# Binding a UvrD-like Helicase Domain from Paenibacillus, Mutation by Mutation

The target is a UvrD-like helicase C-terminal domain-containing protein from Paenibacillus; the sequence below may be one domain of it. UvrD-like helicases are motor proteins that use ATP to unwind DNA.

Target sequence: MALESPNEFIVLDTFFVQGRGFVFCTTLPEEYEGKISVYNELVFDNHEKYTVIAIERARSSIGLSRNIGILIRGDLKQDKSFYYKKKFKII

The site is a sheet surface with loops at its edge. Its strands offer greasy side chains, including Leu12, Phe15, Val17, Val23, Ile55, Ile68 and Leu71. Around them sit charged groups: Lys35, Glu56, Arg20 and Arg57.

The binder is a 66-residue minibinder.

Starting design: MSEEEVKKEFKKIGKKFQEFYNIVRKKGVSEEVLKELNEKLNEKEFQSISNPEFLKMLEEIIKKHQ

In silico complex, binder last:
């Protein structure tokens, strides 16, 4: 039986920020306790890799949200819409 | 949290990334300043910083490289 890894994430939005680059948005699993750091790599199921260069986390009325944006180095290899609901791991 | 609320939070994240870019562009900073800024921003990992905190950090880095 395959178990979902605590380092497995799902792209819930992808957008371009003028002058900065592309951002993958995801919601951290409720039980997630790890860290995501600059120069970690996002690895998609199709073996595409992206290097993390910045991370932003949303703030809600009750504190820091589980919703984050991950700015990656370089351009996307696919159209933005391709990434919706795609799974990636962070190493 | 509803799907609509999640989408609003993602939009706020995008705006924060854009606001930081606009602030930096207005200052016209060097590559050395940009490199250190990115390193310091990412030392905070998952933390979101407010715009006043961001500006203070940027000014300190600019001053260091003068």
């Amino acid at each position: 039986m395959a178990l979902e890894s605590p380092n497995e994430f799902i792209v819930l939005d992808t957008f371009f920020v003028q002058g900065r680059g592309f951002v993958f948005c995801t919601t951290l699993p409720e039980e997630y306790e790890g860290k995501i750091s600059v120069y970690n790599e996002l690895v998609f199921d199709n073996h595409e890799k992206y290097t993390v260069i910045a991370i932003e986390r949303a703030r809600s009325s009750i504190g820091l949200s589980r919703n984050i944006g991950i700015l990656i180095r370089g351009d996307l290899k696919q159209d933005k819409s391709f990434y919706y609901k795609k799974k990636f791991k962070i190493i | 949290m509803s799907e609509e609320e999640v989408k609003k939070e993602f939009k706020k994240i995008g705006k924060k990334f854009q606001e930081f870019y606009n602030i930096v562009r207005k200052k016209g900073v060097s590559e050395e300043v940009l490199k250190e800024l990115n390193e310091k921003l990412n030392e905070k990992e998952f933390q979101s910083i407010s715009n006043p905190e961001f500006l203070k950090m940027l000014e300190e880095i600019i001053k260091k490289h003068q």

In the starting model, helix 1 of the binder lies on the sheet. Its Phe10, Ile13 and Phe17 cover the greasy strands, while Glu9 hydrogen-bonds to the target's Ser65 and Asn67. A later loop, around binder residues 42 to 48, reaches Lys35, Glu56 and Arg57. Every structure and every outcome described here is a computer prediction, not a laboratory measurement.

Each step alters the incumbent, the best design so far, and replaces it only if the prediction improves.

## Q47P + S48N

What happens when two neighbors in the binder's loop change together, Gln47 to proline and Ser48 to asparagine? The pair is predicted to bind more tightly, and both mutations are carried forward. Gln47 has no steady contact with the target, and Pro47 just grazes Ile36 and Ile55. Ser48 hydrogen-bonds to Glu56 and to the backbone of Arg57, and its own backbone bonds to Arg59. Asn48 keeps only the bond to Arg57's backbone but rests against Glu56 and Arg57. Asparagine's larger polar side chain may suit this polar edge, though the step can't separate the two mutations.

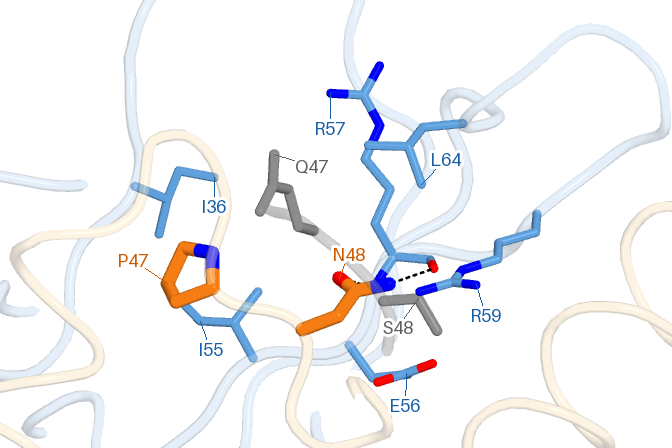
Q47P + S48N beside the target's Ile36, Ile55, Glu56, Arg57, Arg59 and Leu64, with old side chains gray, new ones orange and target residues blue. In every panel, a dashed line is a polar contact in that particular model; the text counts only contacts that most of the models share.

## F46L

Next door, is a smaller greasy side chain a fair trade for the aromatic ring of Phe46? F46L comes out ahead in the prediction and joins the incumbent. In the previous model, Phe46 leans on the target's Leu64. Leu46 sits instead against Lys35 and Ile55, and elsewhere the binder's Val29 gains contacts with Ile53 and Arg73. Perhaps the more compact leucine fits better here, still greasy enough for Ile55 and for the carbon chain of Lys35.

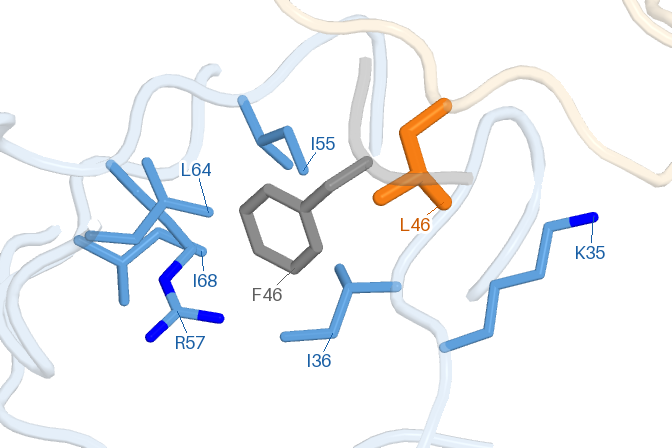
F46L, with Lys35, Ile36, Ile55, Arg57, Leu64 and Ile68 of the target.

## F10V + L34E

Now helix 1 and helix 2 change at once: can Phe10 become valine while Leu34 becomes glutamate? Predicted affinity is far lower, and the incumbent stays. Phe10 is in the thick of the interface, touching Leu12, Asp13, Phe15, Cys25, Thr26 and Asn67. Leu34 touches Tyr39, Ile53 and Arg73. With both replaced, the model can't place the binder with confidence. Valine has less greasy surface than phenylalanine, and glutamate puts a charge where a greasy group was; either could be to blame.

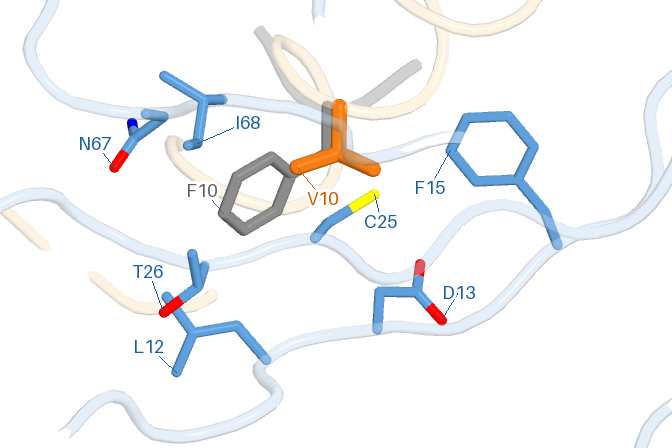
F10V, with Leu12, Asp13, Phe15, Cys25, Thr26, Asn67 and Ile68 of the target.

## N38A

Does helix 2 need the polar side chain of Asn38, or will alanine do? On its own, N38A is predicted to destabilize the complex, so it is set aside. Asn38 lies against the target's Tyr39; Ala38 only skims the target's Val38. Contacts from the binder's Phe20 to Leu71 and from Val29 to Ile53 and Arg73 also vanish. A shorter side chain simply has less to offer Tyr39, which may be part of the cost.

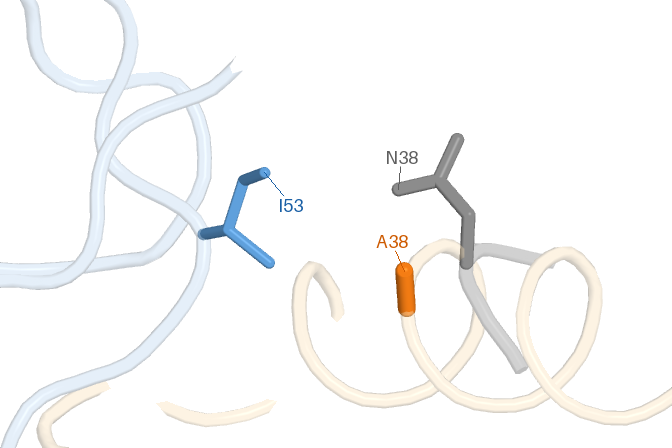
N38A, with the old binder laid onto the new pose and the target's Ile53 drawn.

## I13V + S30A

Back on helix 1, can Ile13 lose one carbon as valine while Ser30, in a loop, becomes alanine? This pair comes out far behind in the prediction, and neither mutation is kept. Ile13 nestles against Glu56, Ala58 and Ile68, while Ser30 has only a glancing contact with Arg73. With the changes in place, the binder's position is no longer predicted reliably. Valine's smaller greasy surface at a central position is the likelier problem, but the step doesn't isolate it.

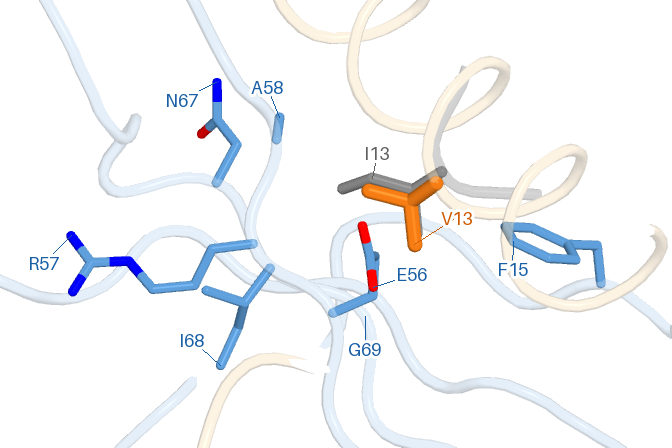
I13V, with Phe15, Glu56, Arg57, Ala58, Asn67, Ile68 and Gly69 of the target.

## E45D

In the loop, does it matter whether the acid at position 45 is glutamate or the shorter aspartate? Predicted affinity is essentially unchanged, and the incumbent keeps Glu45. Glu45 makes only a light contact with Lys35, and Asp45 does much the same, adding a brush with Ser37. Both side chains carry a negative charge, which may be why the swap is neutral in this pose.

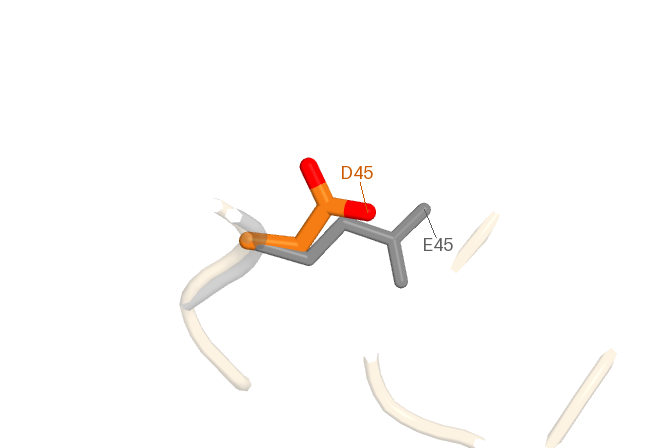
E45D in the binder's loop, with no target residue close enough to be drawn.

## N38A + E43D

What if N38A returns, this time with Glu43 in the loop shortened to aspartate? Together they are predicted to bind far more tightly, and both enter the incumbent. The whole pose shifts. Ala38 now rests on the target's Val38 in place of Asn38's contact with Tyr39. Glu43 bonds to Lys35 through its backbone, whereas Asp43 lies against Lys35 and Ser37. Elsewhere, the binder's Lys16 forms a salt bridge with Glu56, and Leu34 reaches Arg20. An acid beside Lys35 makes sense by charge. Since N38A alone does worse, its value appears to depend on its partner; E43D is never tried alone.

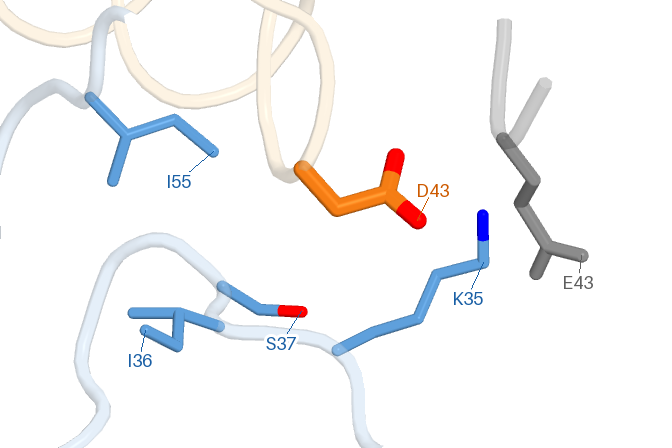
N38A + E43D, showing E43D near Lys35, Ile36, Ser37 and Ile55 of the target, with the old binder laid onto the new pose.

## I13L + N51S

Can Ile13 become leucine, a side chain of the same size but different shape, alongside Asn51 to serine in a loop? The pair is predicted to bind far more weakly, and the incumbent holds. Leu13 touches the same residues as Ile13: Glu56, Ala58 and Ile68. Position 51 has no steady contact before or after. The losses appear in the other loop, where Asp43 leaves Ser37 and Glu45 leaves Glu56 and Arg57. Nothing in the contacts at either mutated position explains so large a drop.

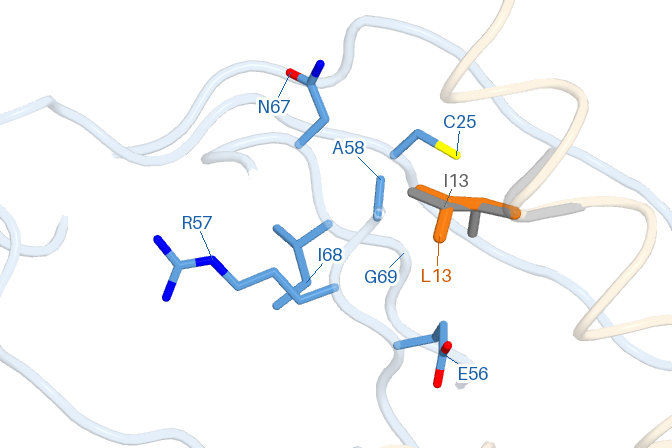
I13L, with Cys25, Glu56, Arg57, Ala58, Asn67, Ile68 and Gly69 of the target.

## N42Y + L46M

How does the loop respond if Asn42 becomes a bulky tyrosine and Leu46 a flexible methionine? Predicted affinity decreases sharply, so both are dropped. Asn42 lightly touches Ile36, Ser37 and Val38, while Tyr42 reaches only Lys35, and lightly. Leu46 sits on Glu56 and bonds to it through its backbone; Met46 has no steady contact. The pose moves as well, and the binder's Glu39 loses Tyr39. Tyrosine's bulk might push the loop away, but methionine could equally be responsible.

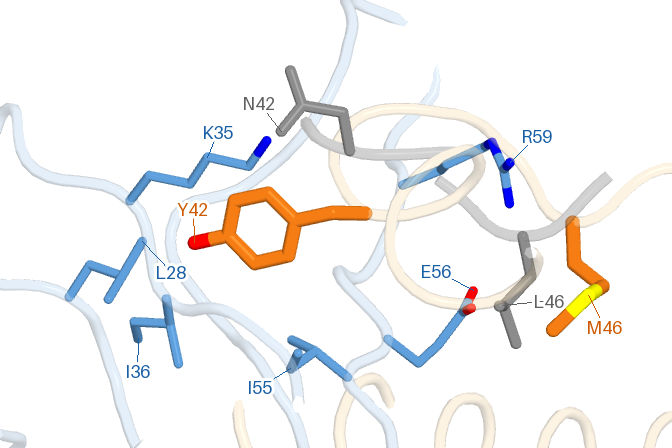
N42Y + L46M, with Leu28, Lys35, Ile36, Ile55, Glu56 and Arg59 of the target and the old binder laid onto the new pose.

## F10A + K44P

What becomes of the design when Phe10 is cut back to alanine and Lys44, in the loop, turns into proline? The double mutant is predicted to destabilize the complex severely, and the incumbent stands. Phe10 touches six target residues, from Leu12 to Asn67; Lys44 merely grazes Ile55. No dependable placement survives the two changes. Alanine strips away nearly all of phenylalanine's greasy surface, which plausibly matters most, though proline's rigidity in the loop can't be excluded.

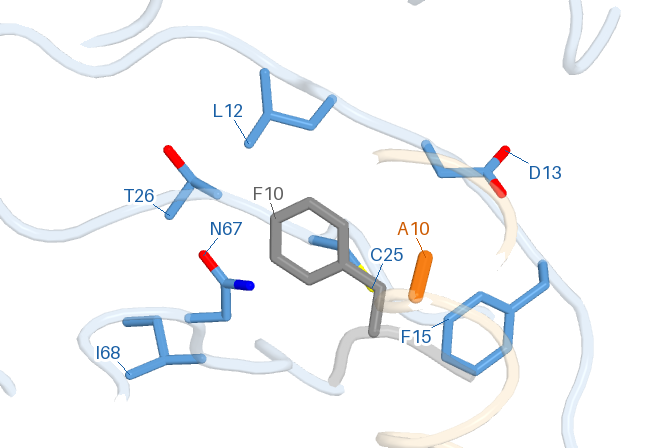
F10A, with Leu12, Asp13, Phe15, Cys25, Thr26, Asn67 and Ile68 of the target.

## E45D + L46F

Does E45D behave as before in the newer pose, now that Leu46 also goes back to phenylalanine? This combination comes out far behind in the prediction and is not adopted. Glu45 now lies along Glu56 and Arg57, contacts that Asp45 gives up for a faint one with Lys35. Phe46 moves to Leu28 and Arg57, losing the backbone bond to Glu56. The salt bridge between the binder's Lys16 and Glu56 goes too. Aspartate's shorter reach may cost more here than it did earlier, but the larger ring is an equal suspect.

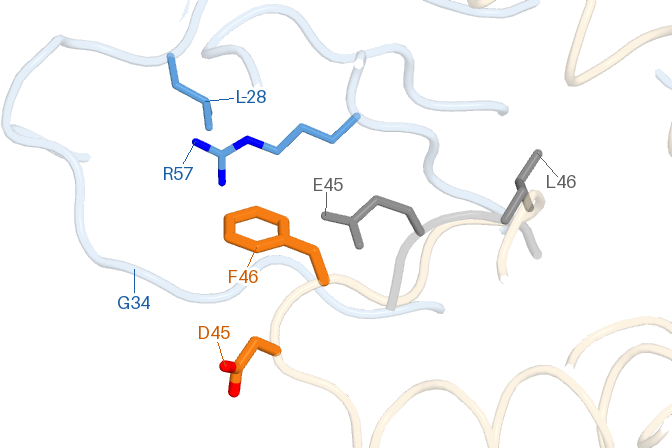
E45D + L46F, with Leu28, Gly34 and Arg57 of the target and the old binder laid onto the new pose.

## F10V + Q18T

Might valine at position 10 fare differently with a new partner, Gln18 to threonine, on the same helix? Predicted affinity is again far lower, and the incumbent remains. Gln18 touches the target's Val17 and Gln18, and its side chain bonds to the backbone of that same target glutamine. With both residues changed, the binder has no trustworthy position. F10V has now failed beside two different partners, which fits a need for more greasy bulk, though Gln18's lost bond may contribute.

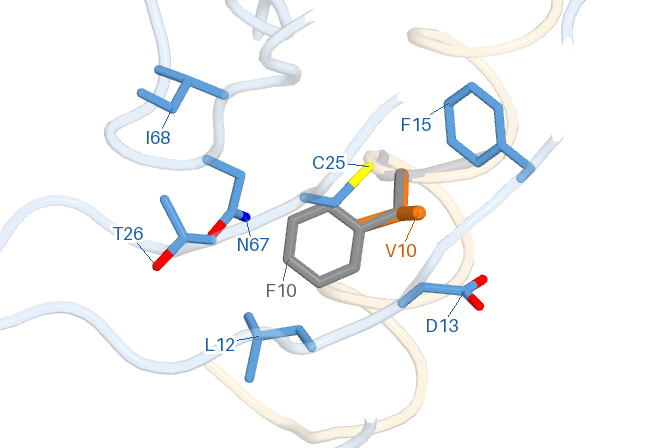
F10V, this time made with Q18T, beside Leu12, Asp13, Phe15, Cys25, Thr26, Asn67 and Ile68 of the target.

## N42D

Tried alone, what does a negative charge do at loop position 42? N42D is predicted to bind far more weakly, so Asn42 stays. Asn42 makes only slight contacts with Ile36, Ser37 and Val38, and Asp42 makes none that last. The pose shifts: the binder's Lys16 loses its salt bridge with Glu56, and Phe17 loses Val17. Asparagine and aspartate are nearly the same size, so the added charge is the natural suspect, but the local contacts don't show how it does such damage.

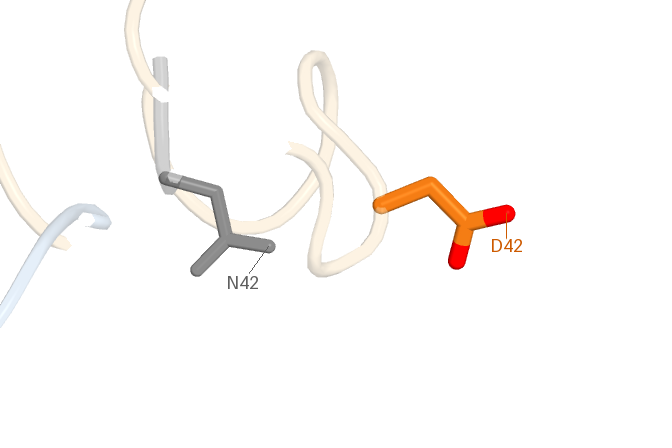
N42D in the binder's loop, with the old binder laid onto the new pose and no target residue close enough to be drawn.

## A38S + E39N

On helix 2, can Ala38 take on a small hydroxyl while its neighbor Glu39 becomes the uncharged asparagine? The pair is predicted to destabilize the complex strongly, and neither mutation stays. Ala38 rests on the target's Val38, while Ser38 turns up against Tyr39. Glu39 touches Tyr39 and hydrogen-bonds to it; Asn39 has no steady contact. Asparagine's shorter side chain may fall short of Tyr39, though serine changes at the same time and the pose shifts.

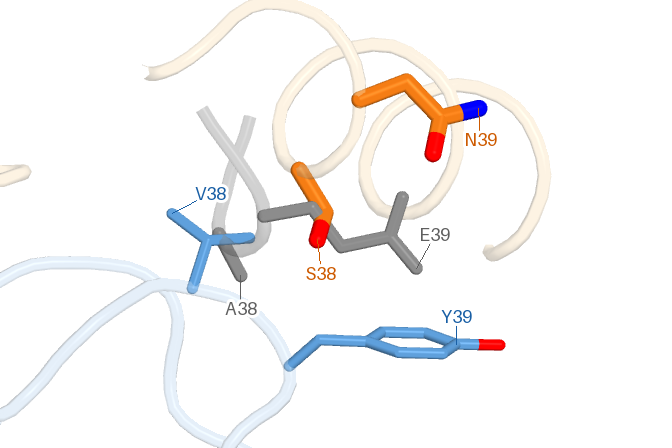
A38S + E39N, with Val38 and Tyr39 of the target and the old binder laid onto the new pose.

## F10Y + Y21L

What if position 10 keeps its aromatic ring but gains a hydroxyl, while Tyr21, further along helix 1, becomes leucine? Predicted affinity falls a long way, and the incumbent survives. Tyr10 retains all of Phe10's contacts and even adds a hydrogen bond to Thr27. Leu21 keeps Val17 and Arg20 but loses Leu71. The pose shifts, and Lys16's salt bridge with Glu56 disappears. The hydroxyl may sit poorly in greasy surroundings, or the loss may come from Tyr21; an extra hydrogen bond clearly doesn't guarantee a better prediction.

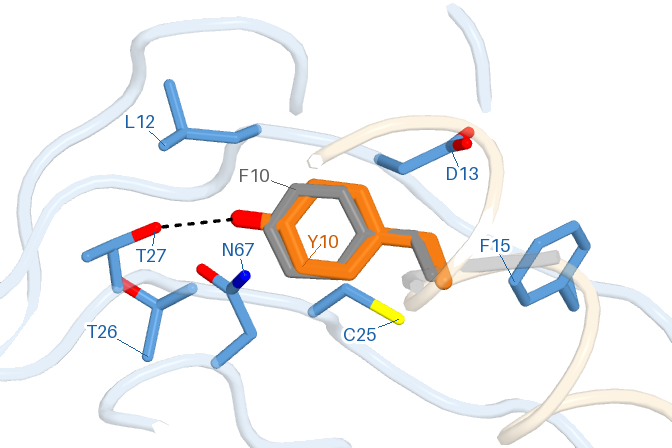
F10Y, with Leu12, Asp13, Phe15, Cys25, Thr26, Thr27 and Asn67 of the target.

## F10I + K44F

Can isoleucine, greasy but not aromatic, stand in for Phe10 while Lys44 becomes phenylalanine? The result is predicted to bind much more weakly, and the incumbent is unchanged. Ile10 holds on to Leu12, Asp13, Phe15 and Cys25 but lets go of Thr26 and Asn67. Phe44 finds no steady contact, and Lys16 again loses its salt bridge with Glu56. Isoleucine probably covers less of the surface than a flat ring does, though an exposed greasy Phe44 could also hurt.

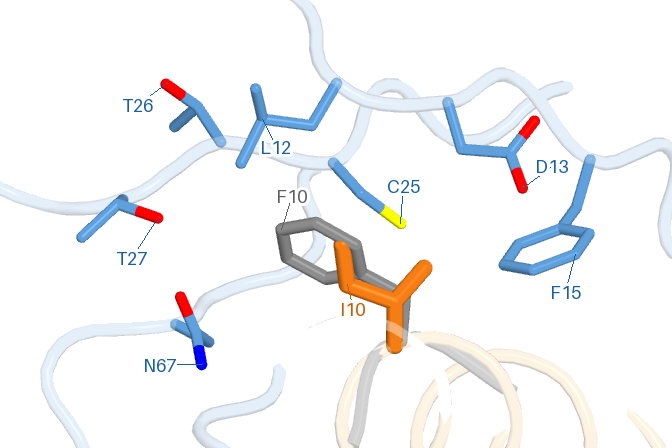
F10I, with Leu12, Asp13, Phe15, Cys25, Thr26, Thr27 and Asn67 of the target.

## The best design

The overall best is the design formed by N38A + E43D on top of Q47P, S48N and F46L. It is predicted to bind far more tightly than the starting design, and its modelled interface is confident.

Final design: MSEEEVKKEFKKIGKKFQEFYNIVRKKGVSEEVLKELAEKLNDKELPNISNPEFLKMLEEIIKKHQ

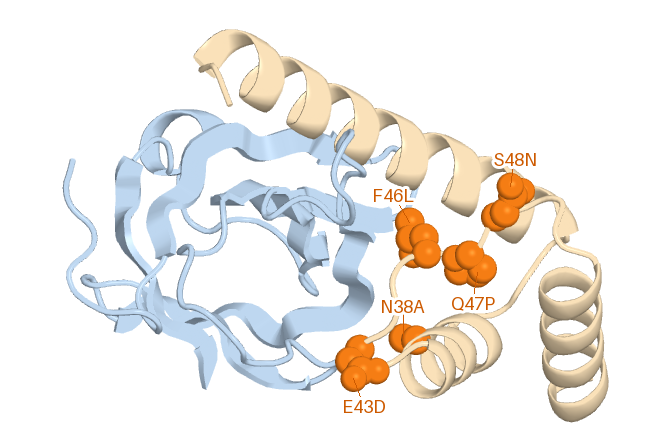
The whole final complex, with the target pale blue, the binder pale orange and the side chains that differ from the start shown as orange spheres.

## What this target wants from a binder

The predictions favor a greasy helix 1 laid across the sheet. Position 10 appears to want phenylalanine: valine, alanine, isoleucine and tyrosine all do far worse, although each arrives with another mutation. Position 13 seems to favor isoleucine, with the same caution about valine and leucine. Phe17, never varied, covers the greasy center from Val17 to Leu71, while Lys16 pairs with Glu56.

In the loop, leucine at 46 is favored over phenylalanine, at least in the earlier pose. Aspartate at 43 suits the surroundings of Lys35 when paired with alanine at 38, a change that hurts by itself. Asparagine at 42 is best left alone: aspartate is strongly disfavored there, and tyrosine fails in company. Glutamate at 45 can become aspartate harmlessly in one pose, but perhaps not in the final one.

On helix 2, Glu39 is worth keeping for its bond to Tyr39. Above all, the predictions advise against trimming the greasy core of helix 1, and against judging a mutation by its own contacts alone, since several large losses come with a shift of the whole binder.